# Changing an antibody Fv against a DUF2642 domain-containing protein

Target, a DUF2642 domain-containing protein from Bacillales: MNEKWNLNDPYVYGALNGLLNQPISVQTPRGSVRGMLRKVMPDHIVVQMGGAPFYIRINQIIWFKPEATRITPDSAE

Starting Fv (heavy chain H: and light chain L:, each numbered sequentially; target residues take no prefix): VH: QVQLQQSAAELARPGASVKMSCKASGYTFTGHYIHWIKQRPGQGLEWIGYINIGVGYIEYNQKFRDKTTLTADKSSSTAYMQLSSLTSEDSAVYYCARDSDTFTDLEYWGQGTLVTVSA VL: QAVVTQESALTTSPGETVTLTCRSSTGAVTTSNNANWVQEKPDHLFTGLIGGTSNRFPGVPARFSGSLIGDKAALTITGAQTEDEAIYFCALSYGRLMVFGGGTKLTVL

Modelled complex:
């Protein structure tokens, strides 16, 4: 047994690790945070908005998305 | 009192493998990343990769992906790096380093493990 | 592969302010590059100074500061001291990957 703790939504960590040091948007029940993904931990992520780190609990993430620099034909909704 | 204690120097022949260790103390091992860094004389530093201990995710510099294997043992709070198919180019000092609470960075460093590959 | 470039050597004097720079071959350095500064003293003694461009690690003297200046990451030592004589490496992140610069030898005379 290689895992000694209970990970919430275990498959999400691969997607999040792939976005390390990239801009993301994260939706929580109380609002969204847009910033740089700086760390991925078993129970939280760190998103830096401006100079400030936001510690967002994994179980409070409704959705997240990369913020691409590519030209898109429409605005996100 | 975060400490990263690395294993003793290794003397190996070309074609062999070596496995070195980085034993962590003074913090929650699964709450941090461990990076590995190579320093050859006069060559500066090369980033090898990291292991996200708590999640089990591993990232390699592509230059080292066929050379190195990163693992960890959570029960002993020890990270490992194995070098395979050794050549003289692998003679270097190898460091482990732990990130801070906020970023994937290099706050604390081990003392280094010298690897000498000689025919 | 990105190349990260630092001054090979700089000389300063005690009490002076000195700035070391860190340039990326891919373009301007931004906060996405998560600039990290590390000090190497004799006998391979490595100590982290700054991560996340400007976040000074606990115990690092306040005279060390990190910033972005123009298109480069910068380490500024305000009021250099003789014990600051060392080799300073920057590392820049490119997504999940990290690349070290060649290091700057700082001499304090």
């Amino acid at each position: 047994m290689n895992e000694k703790w209970n990970l919430n939504d275990p498959y999400v960590y691969g997607a999040l690790n792939g976005l390390l040091n990239q801009p993301i948007s994260v939706q929580t029940p109380r609002g969204s945070v847009r910033g740089m993904l700086r760390k991925v931990m078993p129970d939280h992520i760190v998103v830096q908005m401006g100079g400030a780190p936001f510690y967002i609990r994994i179980n409070q993430i409704i959705w997240f998305k990369p913020e691409a620099t590519r030209i898109t034909p429409d605005s996100a909704e | 009192q975060v400490q990263l204690q690395q294993s003793a120097a290794e003397l190996a022949r070309p074609g062999a493998s070596v496995k070195m260790s980085c034993k962590a103390s003074g913090y929650t091992f699964t709450g941090h990343y461990i990076h590995w860094i190579k320093q050859r004389p006069g060559q500066g530093l090369e980033w090898i990769g990291y292991i996200n201990i708590g999640v089990g995710y591993i990232e390699y510099n592509q230059k080292f992906r066929d050379k190195t294997t990163l693992t960890a043992d959570k029960s002993s709070s020890t990270a490992y790096m194995q070098l395979s198919s050794l050549t003289s180019e692998d003679s270097a000092v190898y460091y482990c380093a732990r990130d801070s609470d906020t970023f994937t960075d290099l706050e604390y460093w081990g003392q280094g493990t010298l690897v000498t590959v000689s025919a | 592969q990105a190349v990260v470039t630092q001054e090979s050597a700089l000389t300063t004097s005690p009490g002076e302010t000195v700035t070391l720079t860190c340039r990326s071959s891919t373009g301007a350095v931004t906060t996405s590059n998560n600039a990290n500064w590390v000090q190497e003293k004799p006998d391979h003694l490595f100590t982290g100074l700054i991560g996340g461009t400007s976040n000074r690690f606990p115990g690092v003297p306040a005279r060390f500061s990190g910033s972005l200046i123009g298109d480069k990451a910068a380490l500024t030592i305000t009021g250099a001291q003789t014990e600051d004589e060392a080799i300073y490496f920057c590392a820049l992140s490119y997504g999940r990957l990290m690349v070290f610069g060649g290091g700057t030898k700082l001499t304090v005379l």

All structures and outcomes here are computed predictions, and none has been measured.

1. What does H:F103->Y do in CDR-H3? Result: Computed binding is about the same, so the starting design remains the parent sequence. Phenylalanine lies against the target's R38 and Q48. Tyrosine keeps both contacts and adds a hydrogen bond to Q48, which may only repay the cost of taking its hydroxyl out of water.

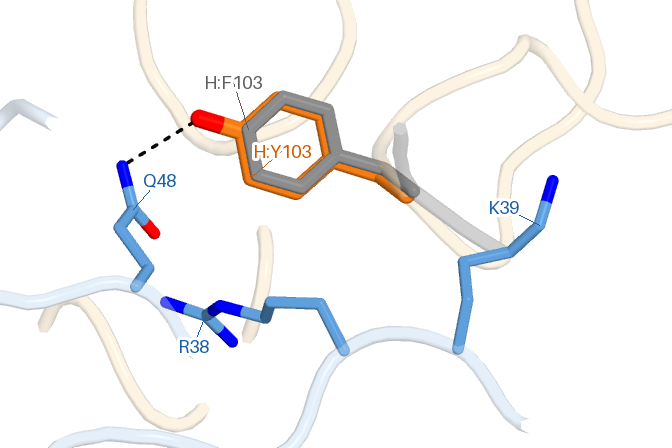
H:F103->Y near target R38, K39 and Q48, with the old side chain gray, the new one orange and target residues blue. Each close-up shows one of several predicted models, with close polar atoms joined by dashes; only those that persist from model to model count as bonds in the text.

2. How does L:S32->I in CDR-L1 fare? Result: Predicted affinity rises, and this mutant becomes the parent sequence. Serine rests against M36, while isoleucine reaches both M36 and T69. The larger, nonpolar side chain probably covers the methionine better. Elsewhere, H:T104 gains a hydrogen bond to N21.

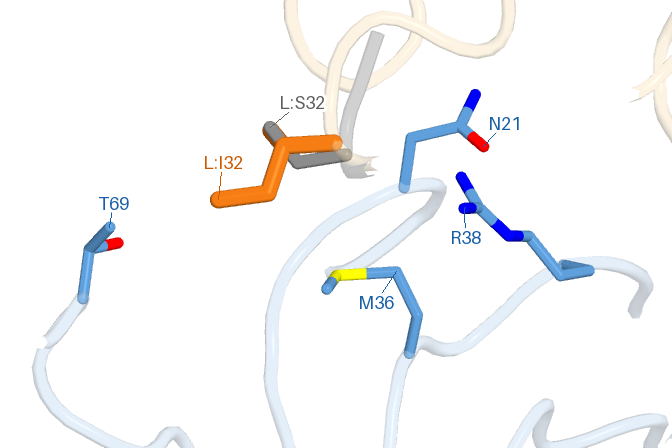
L:S32->I near target N21, M36, R38 and T69.

3. What follows from H:Y50->D + H:F103->D + L:N34->W + L:G95->Y? Result: The mutant ranks far lower, and the model cannot place it reliably on the target. Aspartates replace the rings that cover L20 and the R38/Q48 patch. Bulky rings arrive at L:N34, which grazes N21 and R38, and at L:G95, whose backbone bonds to N21. Lost packing or crowding could be responsible.

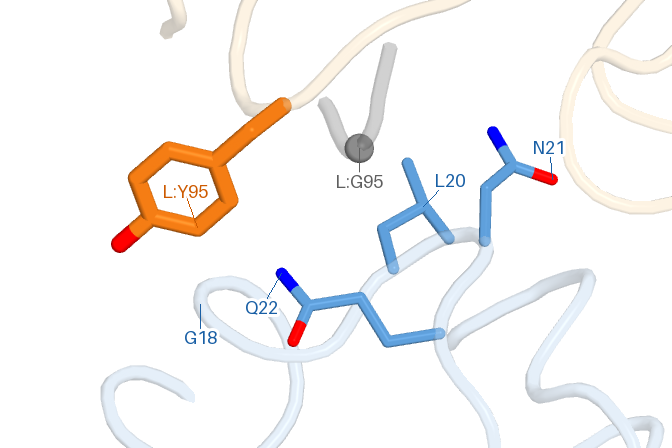
L:G95->Y laid onto the parent's pose, near target G18, L20, N21 and Q22.

4. What is the effect of H:G54->P in CDR-H2? Result: Computed binding goes down. Glycine only brushes P42, whereas proline presses against M41 and P42. New contacts also form with K39, R38 and N21, but the backbone hydrogen bond from L:G95 to N21 is lost. The loop may need glycine's freedom of backbone shape more than it needs extra contact.

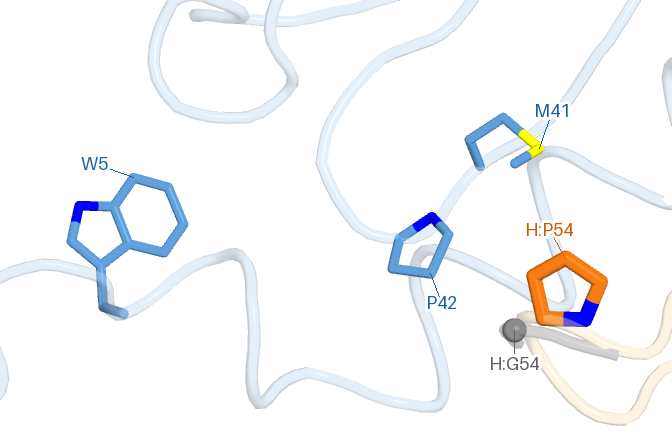
H:G54->P near target W5, M41 and P42.

5. How does H:G31->R + H:G54->D + L:S93->A + L:G95->L compare? Result: It is a far poorer predicted binder, and its pose shifts. H:R31 leans on M41, and H:D54 meets W5 and hydrogen-bonds to Y13. However, positions L:93 and L:95 lose their contacts with N21, H:N52 loses its bond to the V40 backbone, and H:V55 leaves M41 and P42. The new contacts apparently cannot replace the old ones.

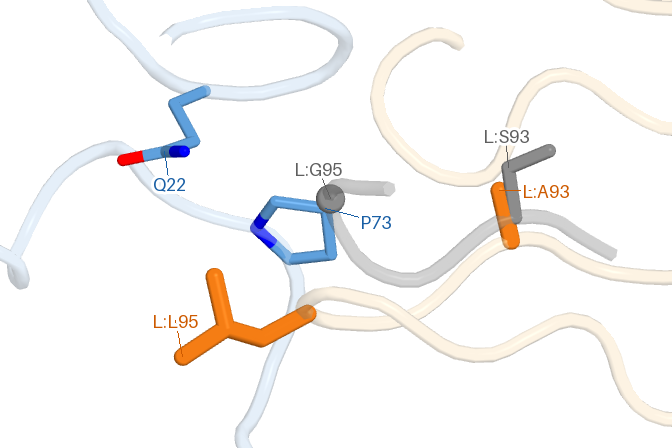
L:G95->L + L:S93->A near target Q22 and P73, with the old binder laid onto the new pose.

6. What happens with H:N52->M in CDR-H2? Result: Predicted affinity falls sharply. Asparagine hydrogen-bonds to N17 and the V40 backbone. Methionine touches Y13, V40, M41 and P42 but makes neither bond. Despite some new contacts elsewhere, H:Y33, H:Y50 and H:V55 lose their packing against K39, L20 and M41, respectively. This spot appears to need a compact polar partner for the target's backbone.

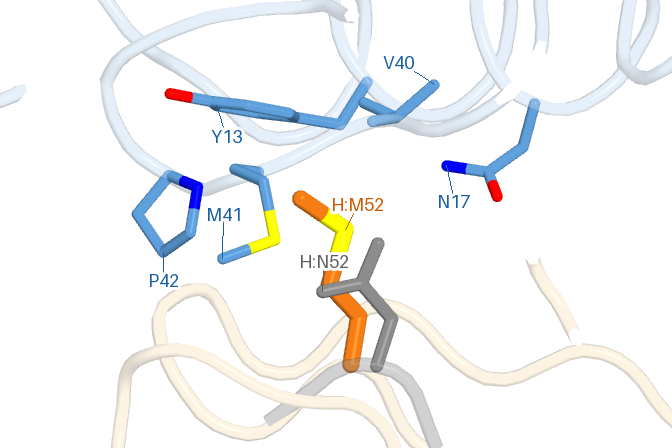
H:N52->M near target Y13, N17, V40, M41 and P42.

7. Where does H:Y33->F + H:G54->V + H:F103->W + L:T31->S rank? Result: It ranks far lower, with no dependable binding position. In the parent sequence, H:Y33 lies against K39 and M41 and bonds to the V40 backbone, and phenylalanine lacks the hydroxyl for such a bond. The mutant also adds bulk near P42 and R38 and trims L:T31, whose backbone bonds to R38. No one change can be singled out.

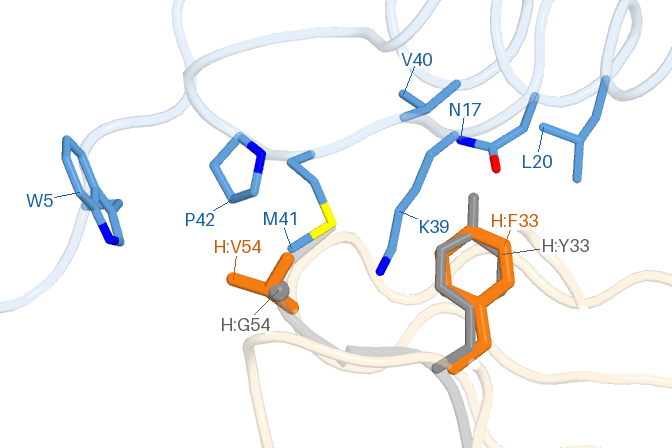
H:Y33->F + H:G54->V near target L20, K39, V40, M41 and P42.

8. What does L:N34->L do in CDR-L1? Result: The change is predicted to be harmful. Asparagine sits in light contact with N21 and R38, while leucine settles against R38 alone. The contacts do not explain the drop, though a nonpolar side chain may suit these polar neighbours poorly.

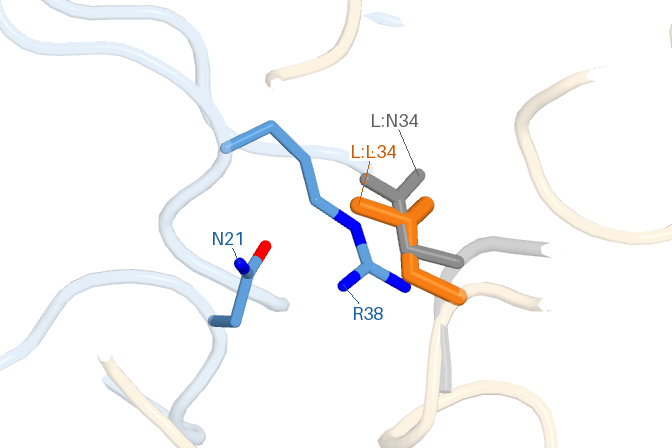
L:N34->L near target N21 and R38.

9. How does H:Y50->T + H:G54->D + H:S100->G + H:F103->W fare? Result: Computed binding goes down steeply, and the model finds no convincing complex. The changes remove the ring over L20, put a charge near P42 and enlarge the ring beside R38 and Q48. Glycine could keep the backbone bond from H:100 to K39 but might loosen the loop. Their separate effects are unknown.

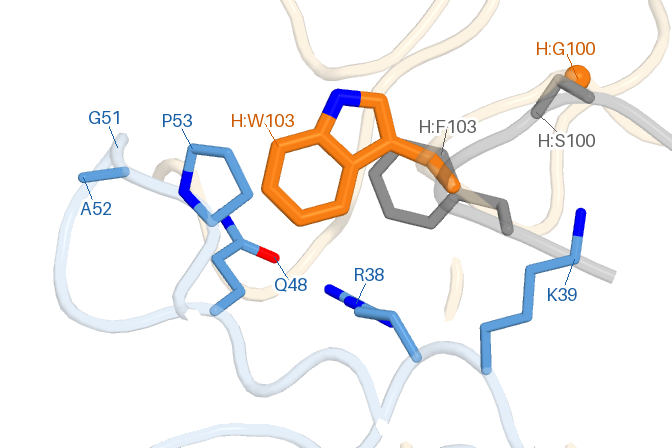
H:F103->W + H:S100->G near target R38, K39, Q48 and P53.

10. What does H:F103->Y do now that the parent sequence carries L:I32? Result: Predicted affinity again holds level, and phenylalanine stays. As before, tyrosine keeps the packing against R38 and Q48 and adds a hydrogen bond to Q48. The ring they share seems to matter more than the hydroxyl.

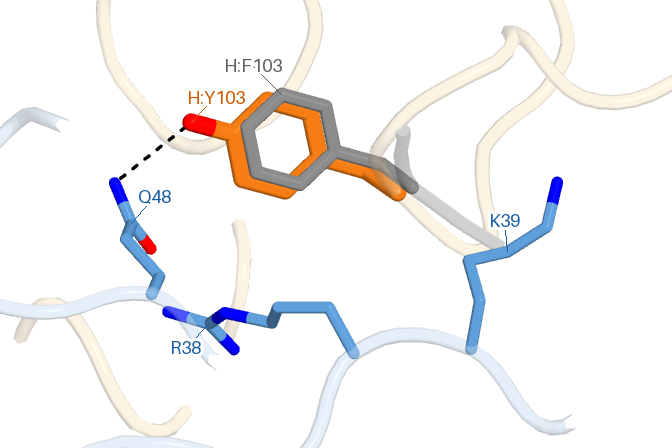
H:F103->Y near target R38, K39 and Q48.

11. What comes of H:T102->V + H:T104->V in CDR-H3? Result: Computed binding goes up, and both changes enter the parent sequence. Each swaps a hydroxyl for a methyl. Position H:102 gives up a hydrogen bond to Y55 for light contact with R38, K39, V46, P53 and Y55. Position H:104 loses its bond to N21, keeps L20 and adds K39. Elsewhere, H:Y33 bonds to N17 and the H:D101 backbone to K39. Nonpolar groups may fit better around the lysine's hydrocarbon stem, but neither valine is tested alone.

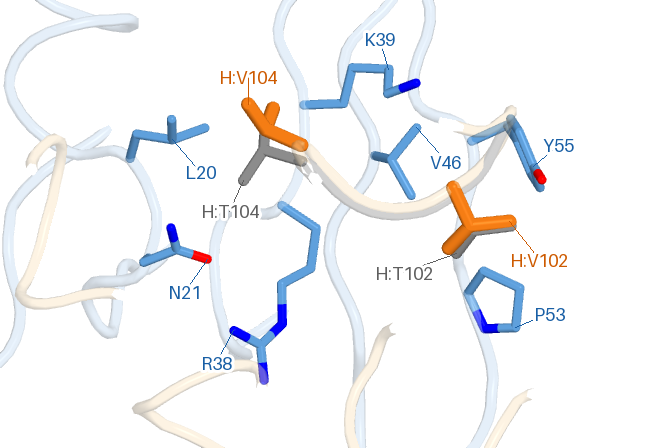
H:T102->V + H:T104->V near target L20, N21, K39, V46, P53 and Y55.

12. What is the effect of H:G31->A + H:D101->N + L:T31->N + L:R96->F? Result: The set is predicted to be very harmful. The backbone bonds from H:101 to K39 and from L:31 to R38 survive, and H:31 still grazes M41. L:F96 skims only L20, where arginine also reached N17 and G18. These small differences do not explain so large a drop, though removing a negative charge near R38 and K39 may contribute.

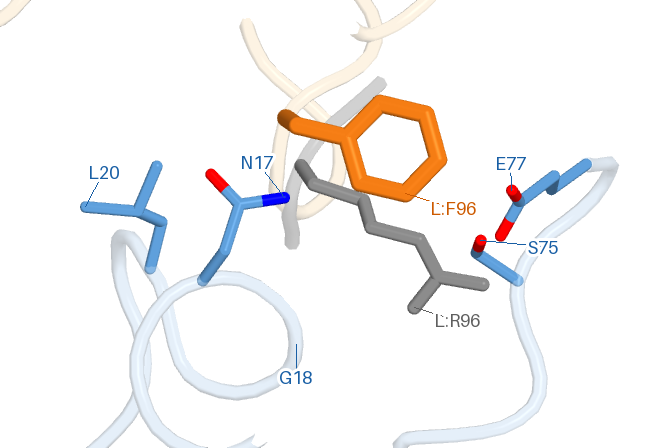
L:R96->F near target N17, G18 and L20.

13. What happens with H:L106->A in CDR-H3? Result: The change is predicted to be harmless but brings no gain, so it is not kept. Neither leucine nor alanine makes lasting contact with the target, which fits the flat outcome.

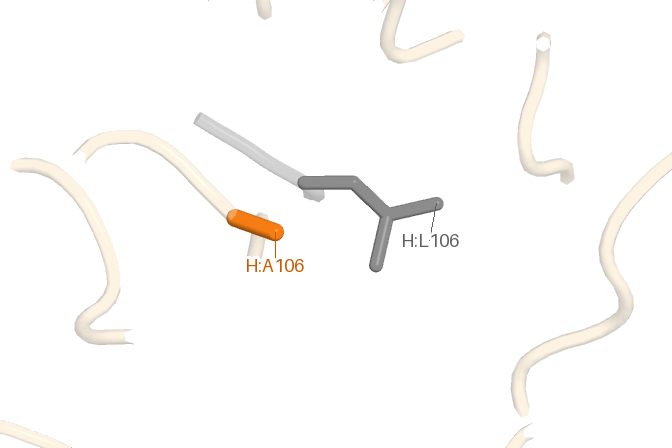
H:L106->A, with no target residue close enough to be drawn.

14. How does H:V55->L + H:Y57->R + H:D99->Y + H:S100->N compare? Result: This mutant is a much poorer predicted binder, and its placement is uncertain. In the parent sequence, H:V55 fits against Y13 and P42, H:Y57 covers G14 and N17, and the H:S100 backbone bonds to K39. H:D99 forms a salt bridge with K39 that tyrosine cannot make. That loss is a plausible cause, but it is not isolated.

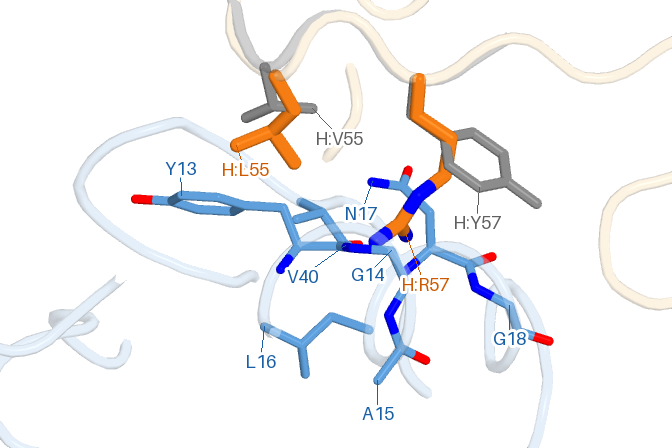
H:V55->L + H:Y57->R laid onto the parent's pose, near target Y13, G14, N17 and V40.

15. What follows from H:Y33->W + H:G54->I? Result: Predicted affinity falls a long way, and no trustworthy pose emerges. Tryptophan is unlikely to reproduce the tyrosine's hydrogen bonds to N17 and the V40 backbone while fitting against K39. Isoleucine adds a branched side chain where glycine just reaches P42. Either change, or both, could disrupt the fit.

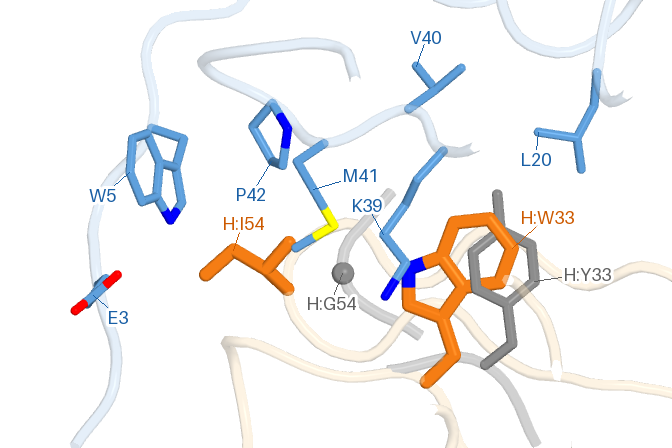
H:Y33->W + H:G54->I near target L20, K39, V40, M41 and P42.

16. Where does H:G31->N + H:D101->P + L:T31->A + L:G95->N rank? Result: It ranks lower. The backbone bonds to K39, R38 and N21 persist, H:N31 rests on M41, and L:N95 adds contact with Q22. However, H:V104 comes away from K39. That loss, or the missing charge at H:101, may outweigh the gains.

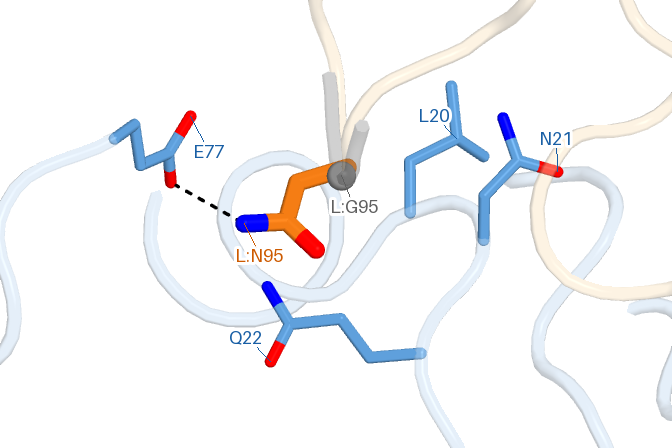
L:G95->N near target L20, N21 and Q22.

17. What does H:V102->Y + L:I32->M do? Result: Computed binding hardly moves, and the parent sequence stays. Tyrosine trades the valine's scattered light contacts for firmer packing against P53. Methionine keeps M36 and also reaches P23 and T69. Both sites seem to have room for larger side chains, although opposing effects could be cancelling.

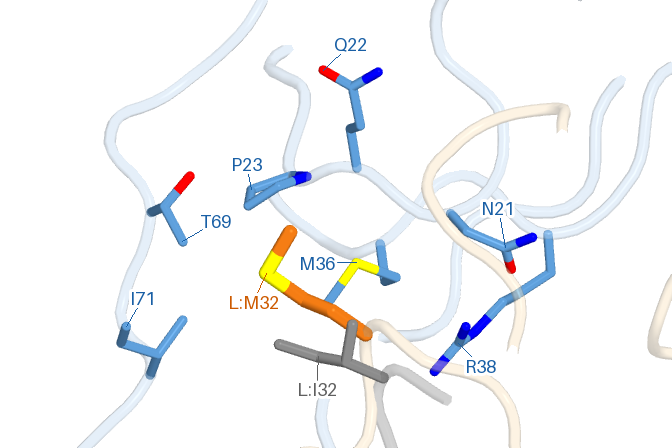
L:I32->M near target P23, M36 and T69.

18. How does H:I34->M + H:Y57->H + H:L106->A + L:R96->K fare? Result: Predicted affinity rises, and all these changes are kept. In CDR-H2, histidine gives up the tyrosine's contact with G14 but both rests against N17 and hydrogen-bonds to it, while H:Y33 and H:N52 lose their bonds to N17. In CDR-L3, lysine lies against L20, which arginine only grazed. H:M34 and H:A106 stay clear of the target, and H:L106->A was neutral alone. The histidine and lysine are plausible sources of the gain, but neither is tested separately.

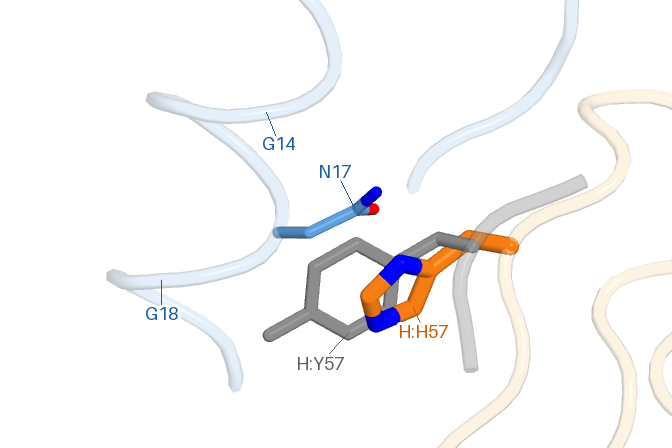
H:Y57->H near target G14, N17 and G18.

Mutant 18 is the best design overall. It ranks far higher than the start in predicted binding, and its interface is modelled with confidence. It carries H:I34->M + H:Y57->H + H:T102->V + H:T104->V + H:L106->A + L:S32->I + L:R96->K.

Final sequence: VH: QVQLQQSAAELARPGASVKMSCKASGYTFTGHYMHWIKQRPGQGLEWIGYINIGVGHIEYNQKFRDKTTLTADKSSSTAYMQLSSLTSEDSAVYYCARDSDVFVDAEYWGQGTLVTVSA VL: QAVVTQESALTTSPGETVTLTCRSSTGAVTTINNANWVQEKPDHLFTGLIGGTSNRFPGVPARFSGSLIGDKAALTITGAQTEDEAIYFCALSYGKLMVFGGGTKLTVL

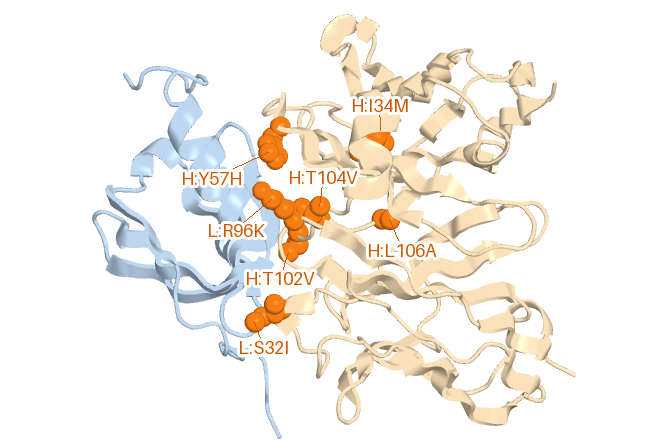
The whole final complex, with the target pale blue, the binder pale orange and side chains that differ from the start as orange spheres.

What does this target want from a binder? The predictions favor an interface centred on its R38, K39 and V40 strand. K39 takes a salt bridge from H:D99, backbone hydrogen bonds from H:S100 and H:D101, and packing from H:Y33 and H:V104. The V40 backbone takes hydrogen bonds from H:Y33 and H:N52. An aromatic ring at H:103, either F or Y, covers R38 and Q48, while the backbones of L:T31 and L:G95 bond to R38 and N21.

Around this centre, the predictions favor nonpolar contact: isoleucine at L:32 against M36, H:V55 against Y13, M41 and P42, and the valine pair at H:102 and H:104 against P53 and L20. H:Y50 and the stem of L:K96 also cover L20, and H:H57 offers N17 a ring that can hydrogen-bond.

The predictions disfavor methionine at H:52, proline at H:54 and leucine at L:34, each harmful alone. Every mutant that replaces H:G54, H:G31, H:Y33, H:Y50, H:D99, H:S100, H:D101, L:T31 or L:G95 also ranks lower, though nearly all of that evidence comes from combined changes. Extra contact is not enough, especially when it costs a hydrogen bond involving the backbone.